Mutational analysis of a nanobody against a SnoaL-like protein

A helical tryptophan, grouped with phenylalanine and valine side chains, marks the site addressed here on a SnoaL-like domain-containing protein from Actinomycetes. The binder is a nanobody (VHH). All structures and binding effects described below are inferred by computation, and none has been measured.

Target sequence: MTQSNDTLFREFVEAFNTKDADRLAPYLHPDVVFHAYGDERVRGLDAVLDVWRGVFGTFAEIRFATVHQAVDGDVVIAEQVHGLGLPGRPVASVMNMAIYEIRDGRIAAWRDYTNPQYASTLVSG

Starting nanobody: ELQLVESGGGLVQAGGSLTVSCAASGRPLSEYNLAWSRQAPGKERELVAGILNFGITYYADTVKGRFTISRDNAKNTLYLQMNSLKPEDTAMYYCAARRKSSNPGEDEYEYWGQGTQVTVSG

Numbering runs sequentially along each chain and follows no antibody scheme, and all mutations are in the binder. In the starting design, which serves as the first lead, binder F54 in CDR2 rests against target F34, W52 and V55. Binder L52 and Y58 meet target L86, and framework residue D61 forms a salt bridge with target R89.

The first variant changes R to S at position 98 in CDR3, and it underperforms badly in silico. The arginine hydrogen-bonds to target T58, a distance that serine is probably too short to span. The variant cannot be placed reliably on the target, so its contacts are unknown.

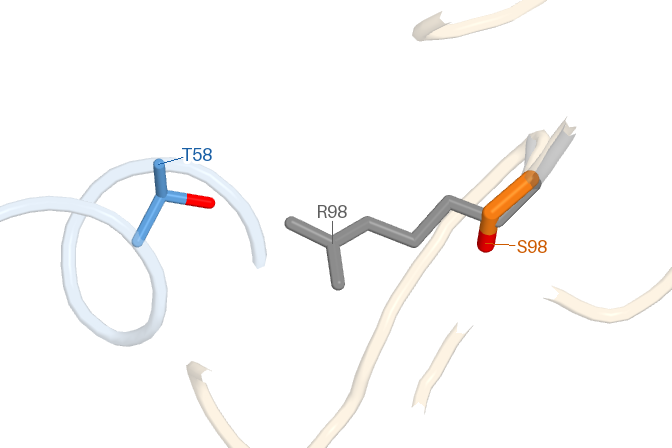
R to S at position 98 is laid onto the earlier pose beside target T58, with the old side chain gray, the new one orange and the target blue. The close-ups each come from a single predicted structure, whose polar contacts are dashed; the description keeps to bonds found in a majority of the models.

Changing S to D at position 30 in CDR1 and F to R at position 54 has a strongly negative predicted effect. No dependable complex emerges. Binder S30 only grazes target E40, whereas binder F54 occupies the hydrophobic patch around target W52. Placing a charge there is the likelier cause, although the mutations are not tested separately.

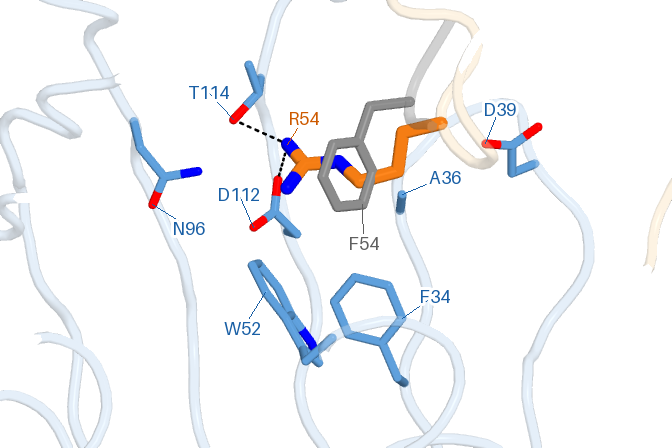
F to R at position 54 is shown among target residues including F34, A36, D39 and W52.

With N to T at position 53 in CDR2, the nanobody is predicted to bind more weakly. The asparagine lies against target V55. A branched threonine may fit the loop differently, but the variant's placement is too uncertain to show this.

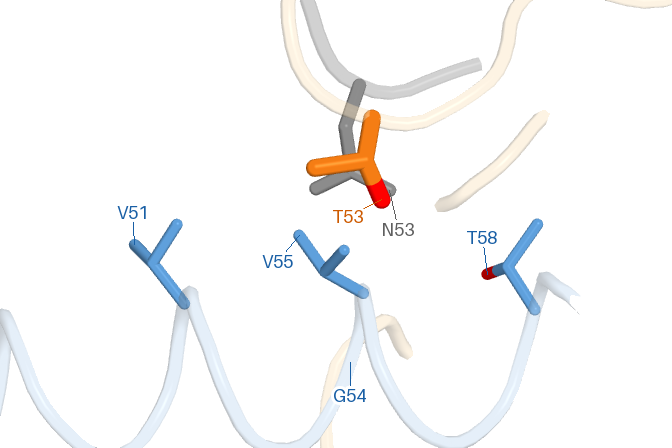
N to T at position 53 appears with target V51, G54, V55 and T58.

The variant with Y to L at position 58 in CDR2 comes out behind in the prediction. Leucine may not reproduce the broad contact of the tyrosine ring with target L86, though no reliable binding geometry is available to check.

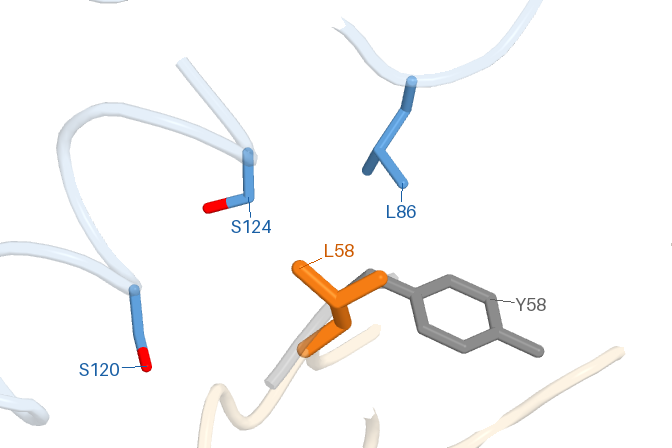
Y to L at position 58 is drawn with target L86, S120 and S124.

Two CDR3 mutations, P to K at position 104 and E to G at position 106, are together predicted to improve binding. Neither original residue contacts the target consistently. Binder K104 now brushes target G57, and binder G106 forms a hydrogen bond with the same residue, backbone to backbone. Glycine plausibly lets the loop approach the helix, but the gain belongs to the pair, and this variant becomes the current lead.

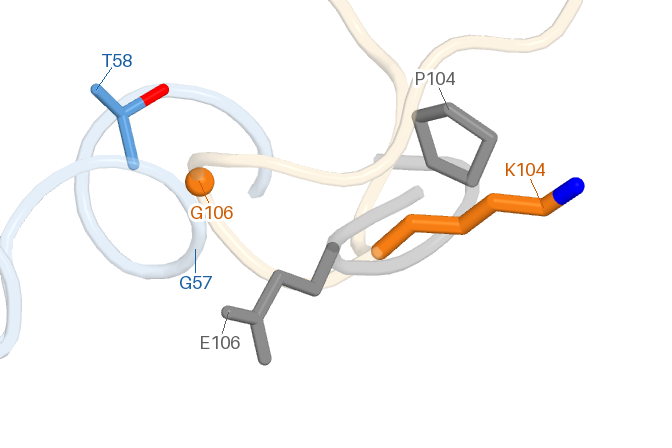
P to K at position 104 and E to G at position 106 are shown with target G57 and T58.

Combining K to G at position 100 with G to S at position 106, both in CDR3, is predicted to impair binding severely. The salt bridge from binder K100 to target D39 gives way to glancing contacts with target D50, R53 and G54, and the serine lacks the backbone bond to target G57. The nanobody also shifts, moving binder L52 from target L86 to F59. Either lost bond could be responsible.

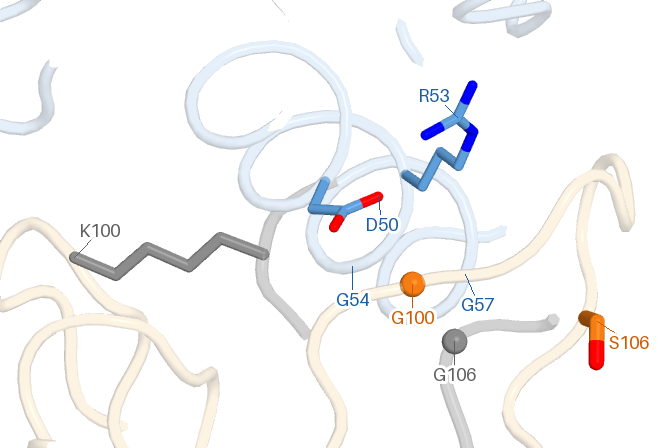
K to G at position 100 and G to S at position 106 appear with target D50, R53, G54 and G57, with the old binder laid onto the new pose.

A variant carrying Y to N at position 58 and E to L at position 108 comes out level with the current lead and is not kept. Asparagine still meets target L86, which may explain the tolerance, although binder I56 loses contact with target A119. Position 108, in CDR3, makes no lasting target contact with either side chain.

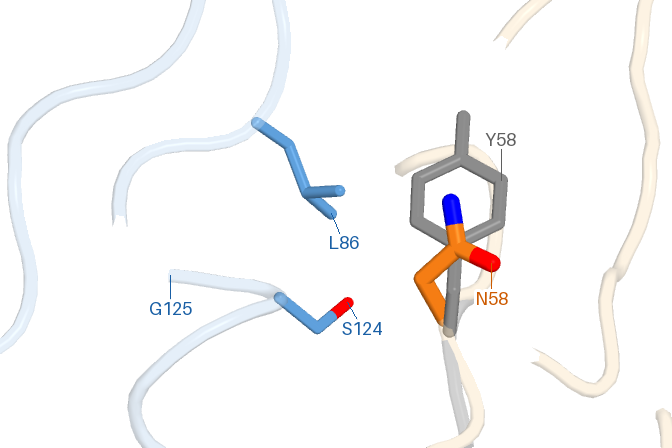
Y to N at position 58 is shown with target L86, S124 and G125.

For Y to G at position 58, the predicted effect is negative. Glycine gives up target L86 and only skims target S124. Binder I56 again leaves target A119, but since that also happens in the preceding, neutral variant, the missing side chain at position 58 is the more plausible explanation.

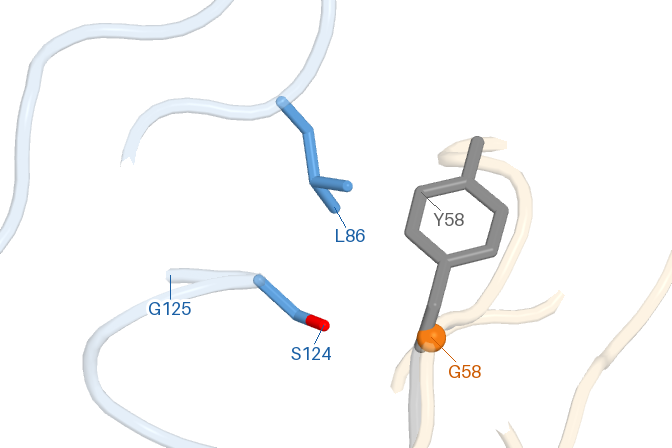
Y to G at position 58 is shown with target L86, S124 and G125.

The variant with S to T at position 101 in CDR3 outperforms the current lead in silico and replaces it. Both residues lie against target D50, so the contacts do not explain the gain. The added methyl group might fill a little space or steady the loop.

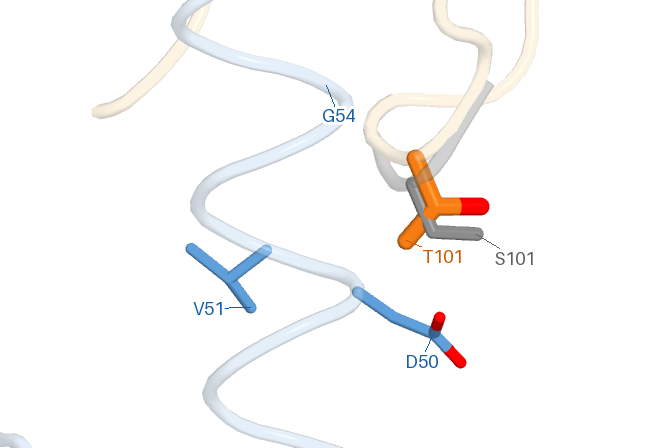
S to T at position 101 appears beside target D50, V51 and G54.

With T to L at position 57 in CDR2 and N to P at position 103 in CDR3, the nanobody is predicted to bind more tightly. Binder L57 retains the backbone hydrogen bonds to target S120 and S124, and trades a side-chain bond to S120 for packing. Where the asparagine only skirts the target helix, binder P103 settles against target D50 and R53 and bonds to the backbone of target G54.

Elsewhere, binder I56 reaches target F59, the backbone of binder Y59 bonds to target R89, and binder K100 pairs with target D39, while binder N33, L52 and N53 release target T58. Proline may hold CDR3 in a suitable shape, but neither mutation is isolated. Both are carried forward.

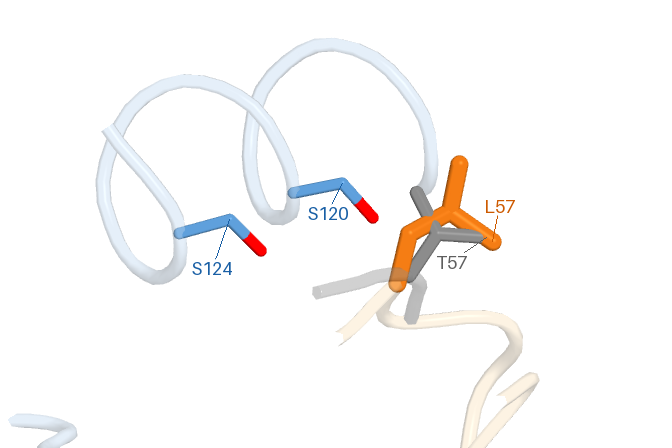
T to L at position 57 is drawn with target S120 and S124.

Pairing N to V at position 53 with T to Y at position 101 leaves the design far behind in the prediction. Valine preserves the asparagine's contacts with target V55 and F59. Binder T101 touches target V51 in the current lead, whereas the tyrosine covers both D50 and V51, and binder P103 loses target D50. The ring may crowd CDR3, and losing a polar group at position 53 may add to the cost.

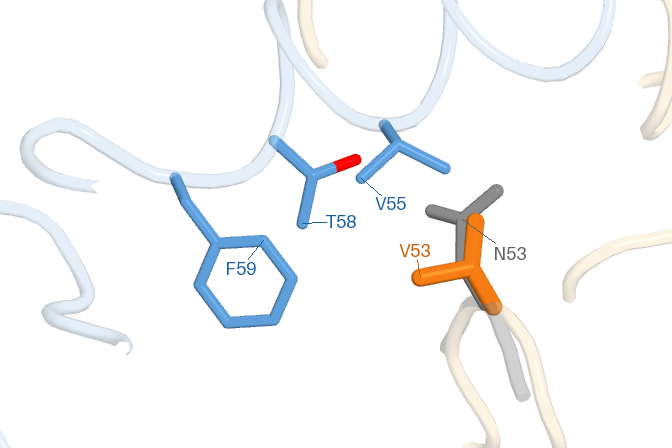
N to V at position 53 is shown with target V55, T58 and F59.

Changing T to N at position 101 and P to L at position 103 has a large negative predicted effect. Binder N101 meets target D50 instead of V51, while binder L103 keeps target R53 but loses D50 and the backbone bond to G54. Binder G106 also loses a backbone bond to target T58, suggesting that CDR3 sits less closely along the helix.

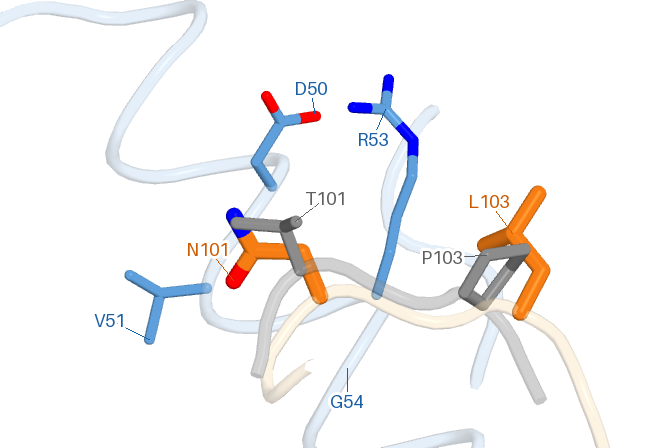
T to N at position 101 and P to L at position 103 appear with target D50, V51, R53 and G54, with the old binder laid onto the new pose.

A variant with T to W at position 101 and G to H at position 106 underperforms by a wide margin in silico. Tryptophan contacts target D50 instead of V51, and binder P103 loses its own contact with D50. Histidine leans on target T58 but lacks the glycine's backbone bonds to target G57 and T58. Either bulky residue could be holding the loop away from the helix.

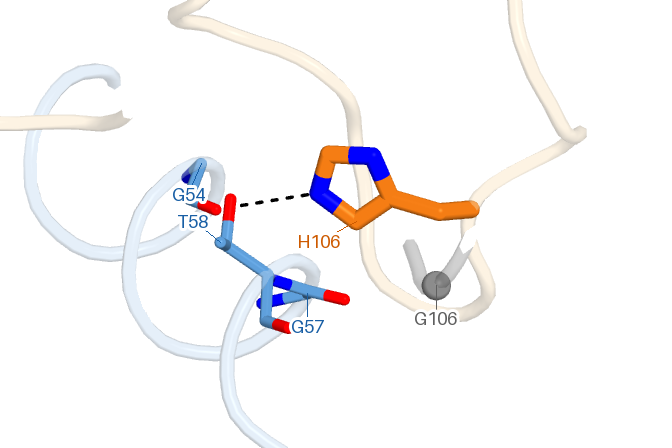
G to H at position 106 is drawn with target G54, G57 and T58, with the old binder laid onto the new pose.

Mutating G to N at position 55 in CDR2 leaves predicted binding essentially unchanged, and the current lead stands. A backbone bond to target S120 is exchanged for a side-chain bond to the backbone of target G38. Binder N33, L52 and N53 regain target T58, while binder I56, Y59 and K100 lose target F59, R89 and D39, respectively. These changes appear to cancel.

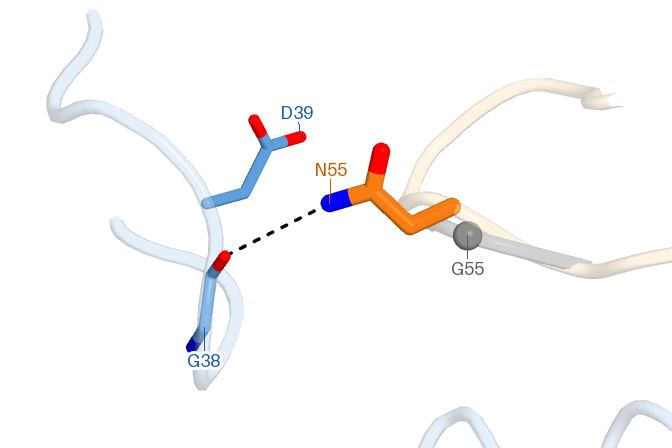
G to N at position 55 is shown with target G38 and D39.

Together, G to A at position 55 and I to R at position 56 are predicted to impair binding greatly. Binder I56 nestles among target F59, A119 and V123, nonpolar surroundings that probably suit arginine poorly. The variant has no trustworthy modelled arrangement, and a contribution from the alanine cannot be excluded.

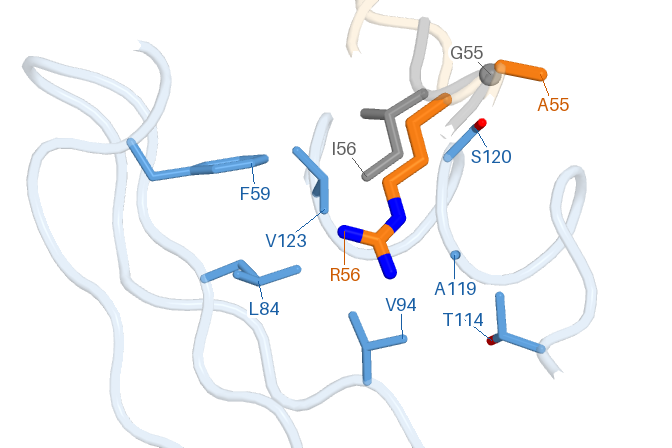
G to A at position 55 and I to R at position 56 appear among target residues including F59, A119, S120 and V123.

The variant with N to H at position 53 performs about as well as the current lead in silico and is not adopted. Histidine keeps target V55 and adds packing and hydrogen bonds with target G54 and T58. However, both this position and binder I56 lose target F59, which may offset the new contacts.

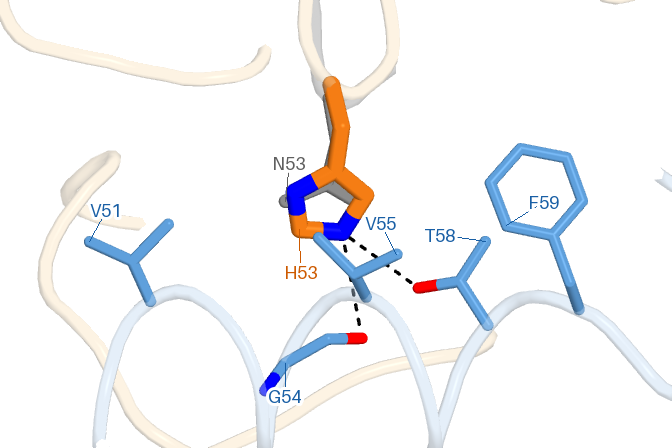
N to H at position 53 is drawn with target V51, G54, V55, T58 and F59.

With L to Y at position 52 in CDR2, the design is predicted to bind more weakly. Tyrosine retains target L86 and adds T58, but binder I56, Y59 and P103 lose target F59, R89 and D50, respectively. The larger ring seems to rearrange the interface at a cost that the new contacts do not repay.

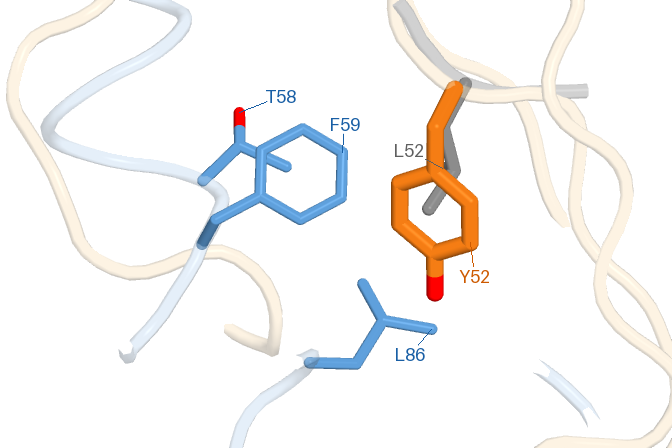
L to Y at position 52 appears with target T58, F59 and L86.

Combining G to N at position 55 with G to P at position 105 in CDR3 has a positive predicted effect, and the variant becomes the current lead. Binder N55 bonds to the backbone of target G38, with the same surrounding changes as when it is introduced alone. Because that variant is neutral, the gain appears to require the proline, by itself or in concert with the asparagine. The contacts do not explain why: binder G105 grazes target G54, G57 and T58, and the proline grazes only G57. A stiffer loop is one possibility.

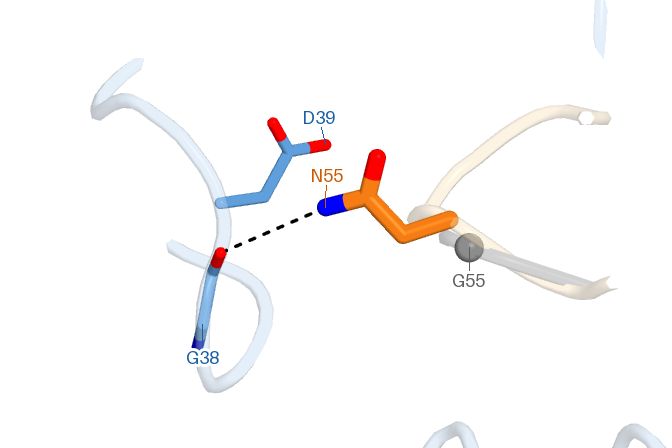
G to N at position 55 is drawn beside target G38 and D39.

This variant is the best overall. It comes out far ahead of the starting design in the prediction, and its interface is modelled with confidence. It differs from the start by binder N55 and L57 in CDR2 and T101, P103, K104, P105 and G106 in CDR3.

Final nanobody: ELQLVESGGGLVQAGGSLTVSCAASGRPLSEYNLAWSRQAPGKERELVAGILNFNILYYADTVKGRFTISRDNAKNTLYLQMNSLKPEDTAMYYCAARRKTSPKPGDEYEYWGQGTQVTVSG

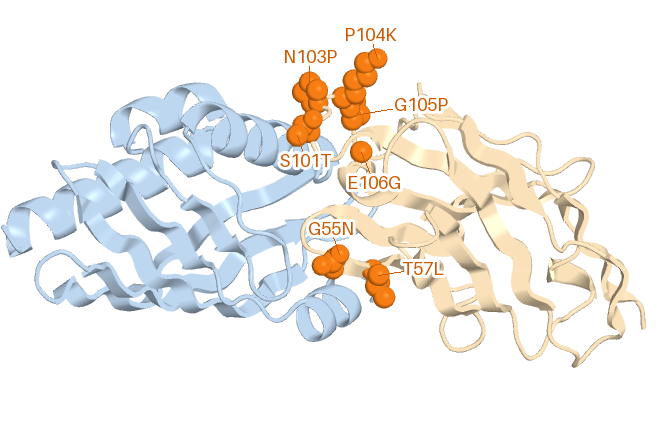
The whole final complex is shown with the target pale blue, the binder pale orange and the side chains that differ from the start as orange spheres.

Against this target, the predictions favor a CDR2 that covers the nonpolar surface. Binder F54 supplies an aromatic ring for target F34, A36, V51, W52 and V55, and binder I56 an aliphatic group for target A119. At target L86, leucine is preferred to tyrosine in binder position 52, while position 58 accepts tyrosine and apparently asparagine, but fares worse with leucine or glycine. Binder position 53 suits asparagine or histidine, both able to hydrogen-bond to target T58. Backbone bonds from binder L57 to target S120 and S124, and the salt bridge from binder D61 to target R89, persist in the final model, though their contributions are untested.

In CDR3, the predictions favor compact residues along the target helix: threonine at position 101, prolines at 103 and 105, and glycine at 106, whose backbone bonds to target G57. They disfavor serine in place of binder R98. On the evidence of paired mutations, they also argue against arginine at positions 54 and 56, removing the lysine at 100, and larger side chains at 101, 103 and 106.